Nanobody mutations at the surface of VapC

The binder covers a mostly helical face of the bacterial ribonuclease VapC, where hydrophobic side chains lie among charged, largely acidic ones. All structures and changes in binding described here come from computation rather than measurement.

Target sequence: MMLTFFDTNVLVYLFDTDSPEKANRARAVFGEAVEEGRFVISTQVLQEFFVTVTRKLAVPLSVVDAEEAVRGFAELSVTPVDVPQVLAAIGRSRTMQISFWDALIIEAALSVGATRLLTEDLQHGCRFDGLRIENPFL

Starting nanobody: EVQLVESGGGLVQAGGSLRLSCVASGILIGIFKIAWYRQPPGNERDWVATIWLSTINYADSVKGRFTVSRDNAKNTLYLQMNSLEPEDTATYYCWDELFDIWGQGTLVTVSS

Predicted complex (target, then binder):
């Protein structure tokens, strides 16, 4: 199965009225992944999404709207972050010198066997085992 | 593939009630705008109601009589229609913003 793991920033663009081109692109990749049954995220993505859309967007979502969005995403494939992933991410963050939070996204994607990780924040084209990093906005 | 399928239409007496369903497949209805429209016989499609996240808006002609609700687990949008009038006779459609698609419609006929 060719699963596509979505990083938080891609989901946030679905609601970002200040970035309409990226919002439209995010909608396209999201819709395709859901239609094909390839969409996956982790509980970390849900946590970061909630904080970002309520506190960091130029036009924030209300808490009630953000909760509704989280409930919507919860109907898709969501993997919980567990202790083995945390420990692996600590190691990866040191060896690759990336933030712990980015390392944890990578570990969650690897744990479910995703072949693609969609994100704006990591270098497009990099690979980690069978996982390819892809920036959908380039 | 993305599909919307409406059901629940039928013949009802004026003053009666009906509940319409719109079942979505290939799309989640809880994240993007989804709406009810209706097309009276021989007329253009009119907006009825829109739901986005926690916000629901209604056309003035149905406000107070129609209620939209959503069941995310069933991926289903509902339209509860109360106090129906002959002017509510129409084919009712649901519409999805993400893919700009329409269902095939369900006919509601309100007799006097």
């Amino acid at each position: 199965m060719m699963l596509t793991f979505f990083d938080t920033n891609v989901l946030v663009y679905l609601f970002d009225t200040d970035s309409p081109e990226k919002a439209n692109r995010a909608r396209a990749v999201f819709g395709e992944a859901v239609e094909e049954g390839r969409f996956v995220i982790s509980t970390q993505v849900l946590q970061e999404f909630f904080v970002t859309v309520t506190r960091k967007l130029a036009v924030p979502l209300s808490v009630v709207d953000a909760e509704e969005a989280v409930r919507g995403f919860a109907e898709l494939s969501v993997t919980p972050v567990d202790v083995p992933q945390v420990l692996a991410a600590i190691g990866r963050s040191r060896t690759m010198q990336i933030s712990f939070w980015d390392a944890l996204i990578i570990e969650a994607a690897l744990s479910v066997g995703a072949t693609r990780l969609l994100t704006e924040d990591l270098q497009h084209g990099c690979r980690f085992d069978g996982l390819r990093i892809e920036n959908p906005f380039l | 593939e993305v599909q919307l399928v409406e059901s629940g239409g039928g013949l009802v007496q004026a003053g009666g009630s009906l509940r319409l369903s719109c079942v979505a497949s290939g799309i989640l209805i809880g994240i993007f705008k989804i709406a009810w429209y209706r097309q009276p016989p021989g007329n253009e499609r009119d907006w009825v109601a829109t739901i986005w996240l926690s916000t629901i808006n209604y056309a003035d002609s149905v406000k107070g009589r129609f209620t939209v609700s959503r069941d995310n687990a069933k991926n289903t949008l509902y339209l509860q229609m109360n106090s129906l009038e002959p002017e509510d006779t129409a084919t009712y459609y649901c519409w999805d913003e993400l893919f700009d698609i329409w269902g095939q419609g369900t006919l509601v006929t309100v007799s006097s």

Residues are numbered sequentially along each chain, without an antibody numbering scheme. Every mutation is in the binder, and each step is compared with the running best, initially the starting nanobody.

Step 1. Do asparagine in place of Ile31 and methionine in place of Phe99 increase predicted binding, decrease it or leave it unchanged? Result: Decreased, sharply. Ile31 in CDR1 packs against the target's Phe15, Phe30, Gly72 and Phe73, and Phe99 in CDR3 against target Gly31. The variant cannot be placed reliably. A polar amide probably suits that aromatic cluster poorly, though either mutation could be responsible.

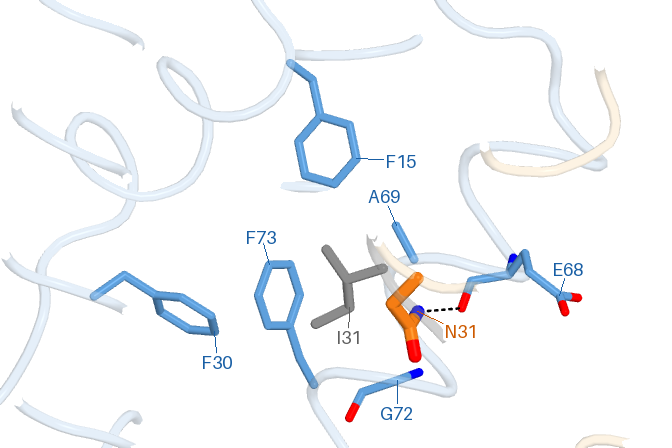
Asparagine (orange, new) in place of Ile31 (gray, old), near target Phe15, Phe30 and Phe73 (blue). In every panel, a dashed line is a polar contact in that particular model; the discussion ignores those that don't recur across predictions.

Step 2. What's the likely effect of asparagine in place of Leu53? Result: Likely a loss in binding. This CDR2 leucine rests on the target's Phe15, Asp65, Glu68 and Ala69, and with asparagine the pose becomes uncertain. Despite the nearby acids, the site appears to need nonpolar packing.

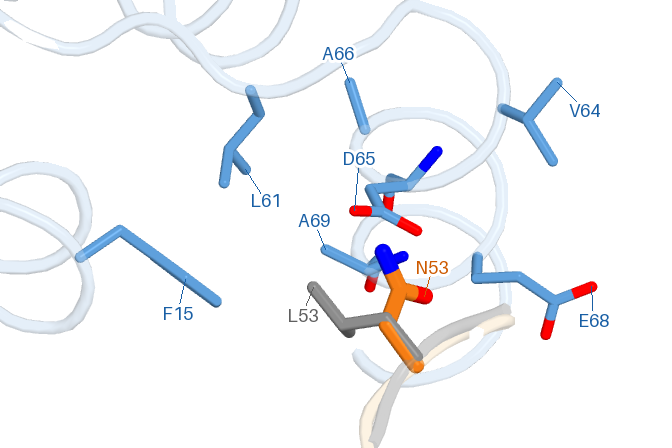
Asparagine in place of Leu53, overlaid on the earlier pose near target Phe15, Asp65 and Ala69.

Step 3. Which direction does predicted affinity move with proline in place of Ser54? Result: Downward. Ser54 in CDR2 hydrogen-bonds to the target's Asp65 through both backbone and side chain. Proline has neither a backbone NH nor a hydroxyl and stiffens the loop, which may explain why no dependable pose emerges.

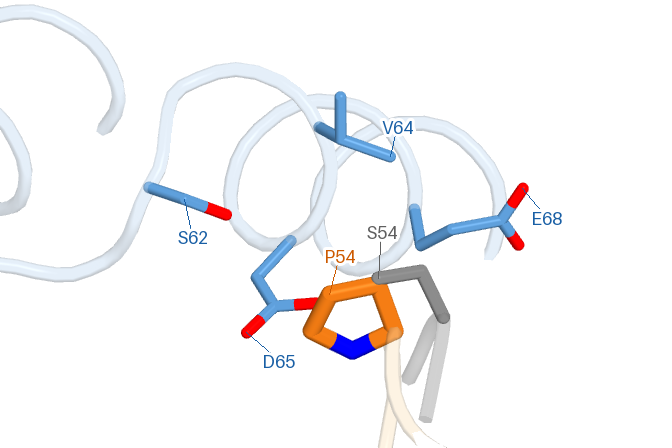
Proline in place of Ser54, overlaid on the earlier pose near target Val64, Asp65 and Glu68.

Step 4. Would arginine in place of Gly26, proline in place of Leu53 and glycine in place of Ser54 make a stronger or weaker candidate? Result: Weaker, the prediction suggests. Gly26 in CDR1 only grazes the target's Val34 and Glu35, whereas the other two residues grip around target Asp65. The variant's position is unresolved, plausibly because CDR2 is disrupted.

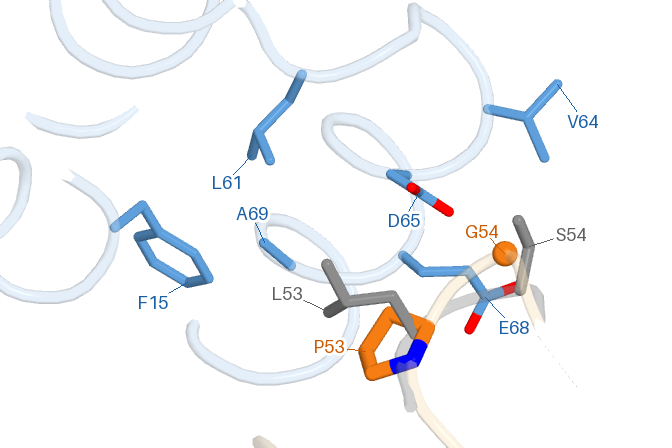
Proline and glycine in place of Leu53 and Ser54, overlaid on the earlier pose near target Phe15 and Asp65.

Step 5. How is the predicted effect on binding classed for tryptophan in place of Phe32? Result: Decreased. Phe32 in CDR1 fits against the target's Leu14, Arg27 and Phe30. Tryptophan yields no trustworthy pose, perhaps because its double ring is too bulky here.

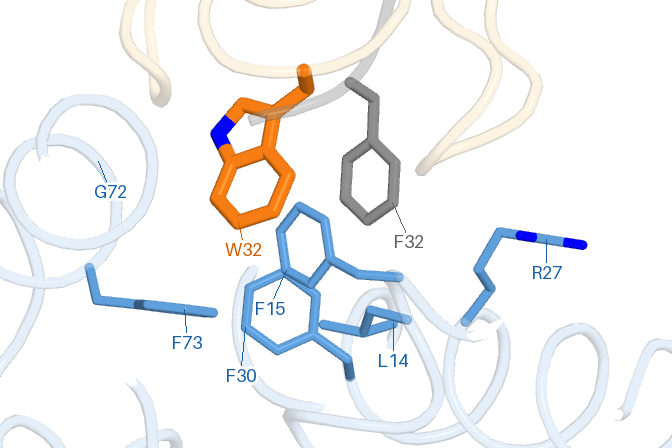
Tryptophan in place of Phe32, near target Leu14, Arg27 and Phe30.

Step 6. What is tyrosine in place of Gly26 likely to do? Result: Likely a large gain in binding, making this the running best. Glycine brushes the target's Val34 and Glu35, yet tyrosine holds no steady contact. Elsewhere, binder Leu98 gains packing on target Gly31 and binder Leu28 leaves target Leu76. These contacts do not explain so large a gain.

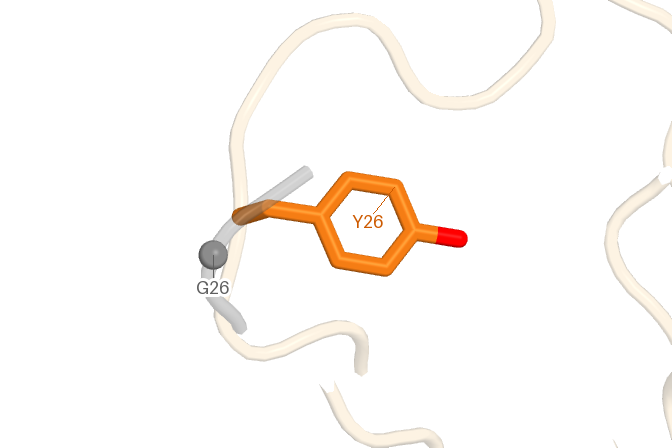
Tyrosine in place of Gly26, with the old binder overlaid on the new pose and no target residue close enough to draw.

Step 7. Which way does predicted affinity go with phenylalanine in place of Leu28, tyrosine in place of Phe32 and aspartate in place of Glu97? Result: Downward. Position 28 in CDR1 loses its packing on the target's Phe30 and Gly72. Tyr32 keeps target Leu14 and Phe30 but trades Phe15 for Arg27, while Asp97 in CDR3 preserves a salt bridge to that arginine. Lost hydrophobic contact may be the cost.

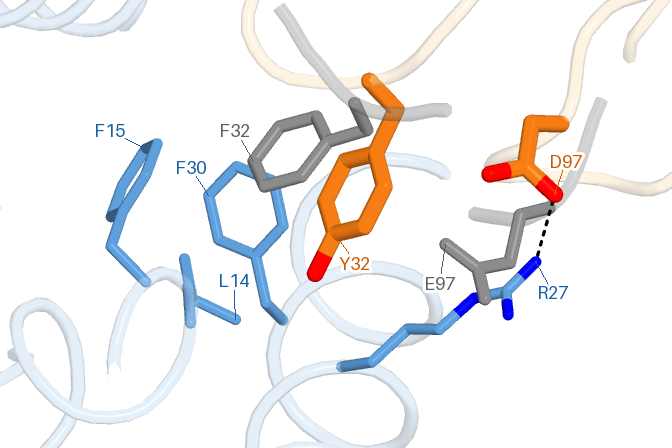
Tyrosine and aspartate in place of Phe32 and Glu97, near target Leu14, Arg27 and Phe30.

Step 8. Is a variant with tyrosine in place of Leu28 and asparagine in place of Leu98 a stronger or weaker candidate? Result: Stronger, as modelled, and both mutations carry forward. Tyr28 keeps leucine's contacts with the target's Phe30 and Gly72, adds Val34 and Leu76, and hydrogen-bonds to the Gly72 backbone, a plausible use for both ring and hydroxyl. Position 98 moves from target Phe30 and Gly31 to Arg27.

The pose shifts too: binder Tyr26 now packs on target Glu32 and Glu35, with a backbone hydrogen bond to the latter, while binder Val2 and Phe99 lose their earlier contacts. Neither mutation can take sole credit.

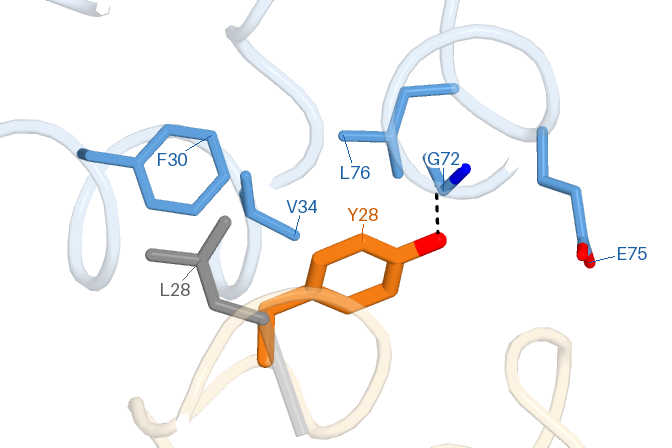
Tyrosine in place of Leu28 near target Phe30, Val34, Gly72 and Leu76, with the old binder overlaid on the new pose.

Step 9. Is predicted binding increased, decreased or unchanged by leucine in place of Ile31 and proline in place of Lys33? Result: Greatly decreased, with no reliable pose. Ile31 sits among the target's Phe15, Phe30, Ala69 and Phe73. Lys33 has no lasting target contact, but proline there could distort the backbone supporting CDR1.

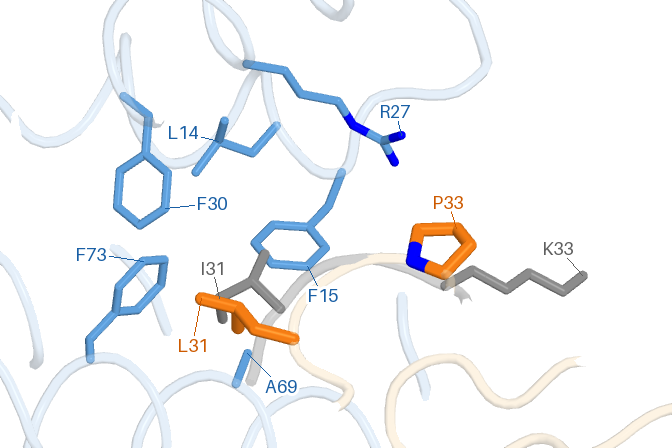
Leucine and proline in place of Ile31 and Lys33, with target Phe15, Phe30 and Phe73.

Step 10. What's the likely effect of alanine in place of Gly30, tyrosine in place of Trp52 and alanine in place of Ser54? Result: Likely a gain in binding, and all three join the running best. Position 30 still only skims target Gly72, and Tyr52 lightly touches target Phe15 and Leu61, where tryptophan packs. Ala54 gives up serine's side-chain hydrogen bond to target Asp65 but retains the backbone bond and packing on Val64 and Glu68. Binder Thr55 gains a hydrogen bond to Asp65, possibly compensating, but the source of the improvement is unclear.

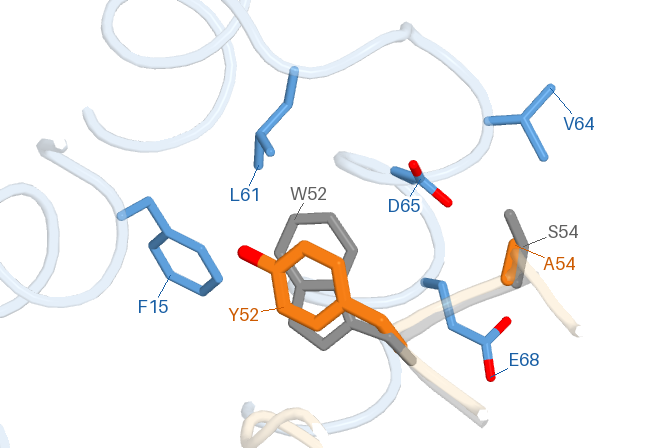
Alanine and tyrosine in place of Ser54 and Trp52, near target Phe15, Leu61 and Asp65.

Step 11. Where does predicted affinity head with phenylalanine in place of Tyr26 and leucine in place of Tyr28? Result: Steeply downward, and the pose is no longer clear. Tyr26 lies against the target's Glu32 and Glu35, and Tyr28 bonds to the backbone of target Gly72. Both hydroxyls go, and leucine probably cannot span from target Val34 to Leu76.

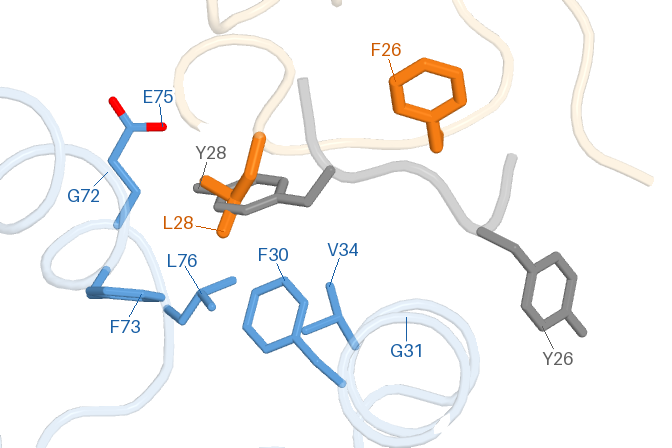
Phenylalanine and leucine in place of Tyr26 and Tyr28, with target Val34, Gly72 and Leu76.

Step 12. Would isoleucine in place of both Phe32 and Leu53, with serine in place of Thr55, make a stronger or weaker candidate? Result: Much weaker, by prediction. Ile32 loses the ring's packing on the target's Arg27 and Phe30, while Ile53 keeps leucine's contacts. Ser55 retains only the side-chain bond of threonine's hydrogen bonds to target Asp65. Binder Tyr28 also leaves target Val34, and Ile31 gains target Leu14. The missing ring is a plausible contributor.

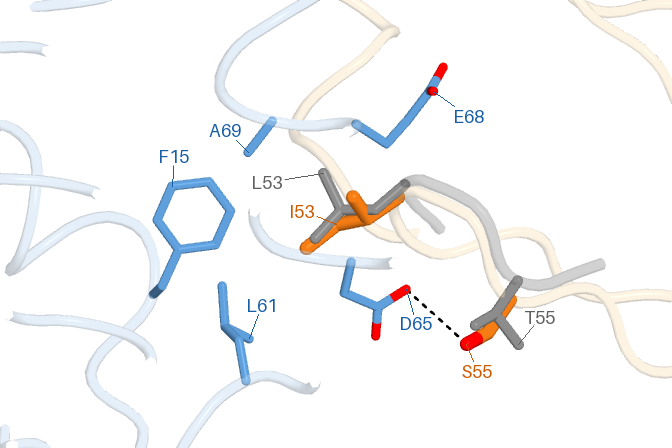
Isoleucine and serine in place of Leu53 and Thr55, near target Phe15 and Asp65.

Step 13. Do leucine in place of Ile31 and asparagine in place of Phe99 raise, lower or preserve predicted binding? Result: Essentially unchanged, so the running best stands. Leu31 reaches the same target residues as isoleucine. Asn99 drops phenylalanine's contact with target Arg27, and binder Phe32 picks up target Leu14. Leucine's apparent fit points to proline as the trouble in step 9.

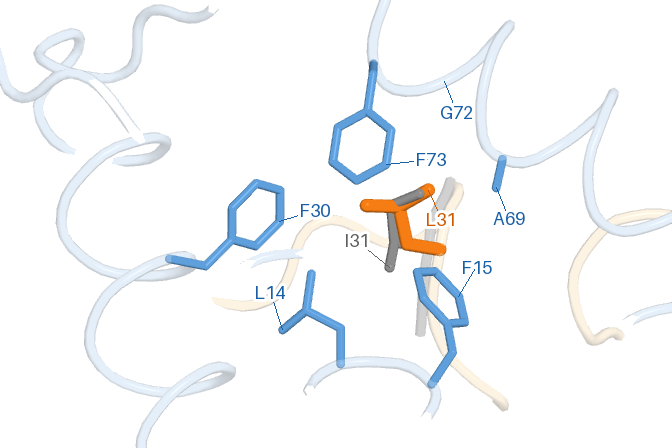
Leucine in place of Ile31, near target Phe15, Phe30, Ala69 and Phe73.

Step 14. What likely follows from phenylalanine in place of Tyr28, tyrosine in place of Ile31 and serine in place of Thr55? Result: Likely a heavy loss in binding, with no settled pose. Phe28 lacks the hydroxyl that bonds to target Gly72, and Tyr31 may crowd the target phenylalanines that isoleucine fits between. Serine also alters a partner of target Asp65, so the blame cannot be assigned.

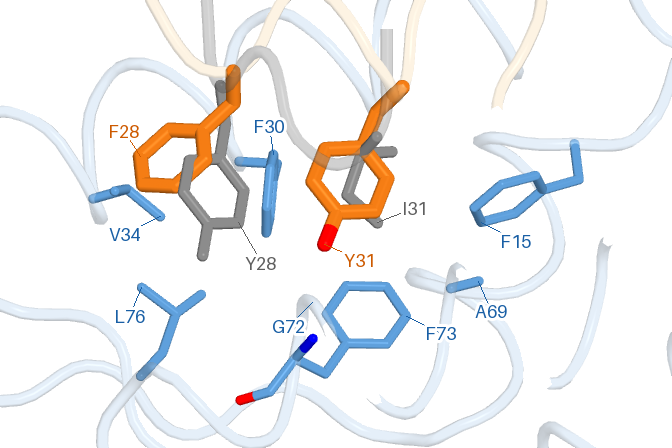
Tyrosine and phenylalanine in place of Ile31 and Tyr28, near target Phe30, Gly72 and Phe73.

Step 15. Which direction does computed affinity take with aspartate in place of Leu53 and glutamate in place of Phe99? Result: Far downward. Leu53 packs beside the target's Asp65 and Glu68, and Phe99 on target Arg27. The variant cannot be positioned with confidence; Asp53 probably both sacrifices packing and repels those acids.

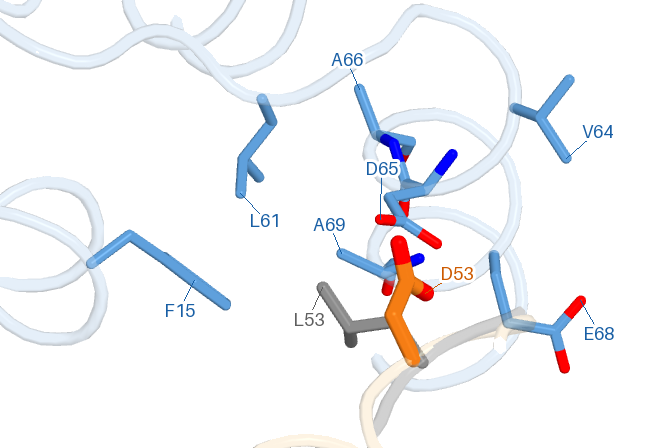
Aspartate in place of Leu53, overlaid on the earlier pose near target Asp65 and Glu68.

Step 16. Is the candidate stronger or weaker with glycine in place of Tyr26, histidine in place of Tyr52 and aspartate in place of Asn98? Result: Much weaker, the modelling indicates. Gly26 keeps the backbone bond to target Glu35 but loses the ring's packing on Glu32 and Glu35. His52 packs on target Phe15, and Asp98 adds a salt bridge to target Arg27. Those gains seem not to offset losing Tyr26, in keeping with step 6.

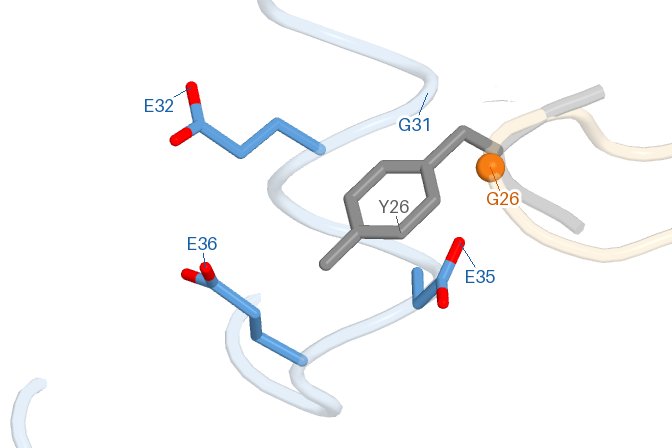
Glycine in place of Tyr26, near target Glu32 and Glu35.

Step 17. How does predicted binding respond to threonine in place of Ile31 and histidine in place of Asn98? Result: It decreases markedly, leaving the pose in doubt. Threonine is smaller and more polar than isoleucine, probably a poor match for the target's phenylalanines. Histidine also changes the residue resting on target Arg27.

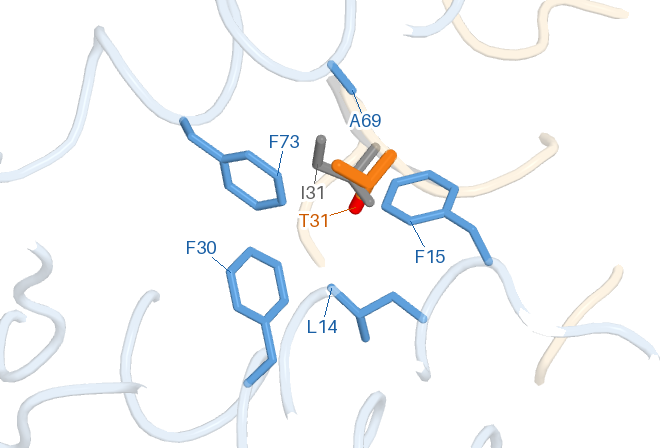
Threonine in place of Ile31, overlaid on the earlier pose near target Phe15, Phe30 and Phe73.

Step 18. What's the likely effect of leucine in place of Tyr26 and threonine in place of Ile31? Result: Likely a large loss in binding, with no convincing pose. The ring against target Glu32 and Glu35 is removed, and a hydroxyl again enters the target's aromatic cluster. Either could matter.

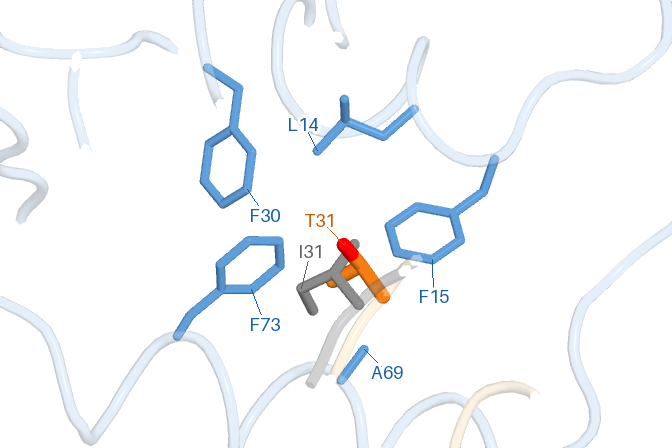
Threonine in place of Ile31, laid onto the earlier pose beside target Leu14, Phe30 and Ala69.

The overall best is the design from step 10, carrying Tyr26, Tyr28, Ala30, Tyr52, Ala54 and Asn98. It is predicted to bind far better than the start, with a confidently modelled interface.

Final nanobody: EVQLVESGGGLVQAGGSLRLSCVASYIYIAIFKIAWYRQPPGNERDWVATIYLATINYADSVKGRFTVSRDNAKNTLYLQMNSLEPEDTATYYCWDENFDIWGQGTLVTVSS

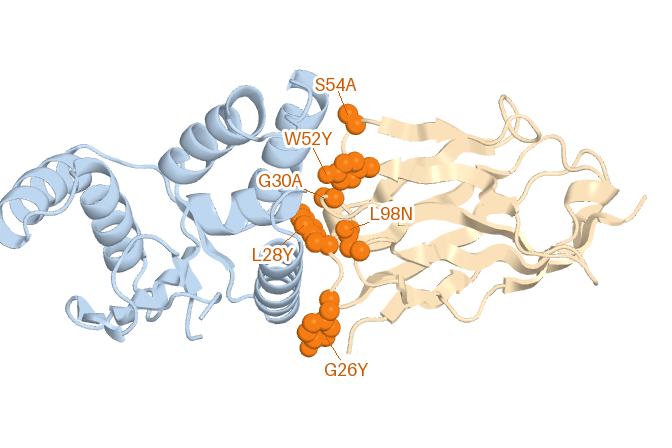
The final complex, with the target pale blue, the binder pale orange and the side chains changed from the start as orange spheres.

What does this target want from a binder? The predictions favor a hydrophobic center: isoleucine or leucine at binder position 31 against target Phe15, Phe30 and Phe73, phenylalanine at 32 on target Arg27 and Phe30, and leucine at 53 over target Phe15 and Ala69. Around it they favor tyrosines at 26, against target Glu32 and Glu35, and at 28, bonding to target Gly72. Binder Ala54 and Thr55 supply hydrogen bonds to target Asp65, framework Arg70 and Asn72 engage target Glu68 and Glu75, and position 99 seems more tolerant.

Single mutations argue against tryptophan at 32, asparagine at 53 and proline at 54. Combined mutations suggest, less firmly, avoiding polar or bulky residues at 31, proline at 33, an acid at 53 and the removal of Tyr26 or Tyr28.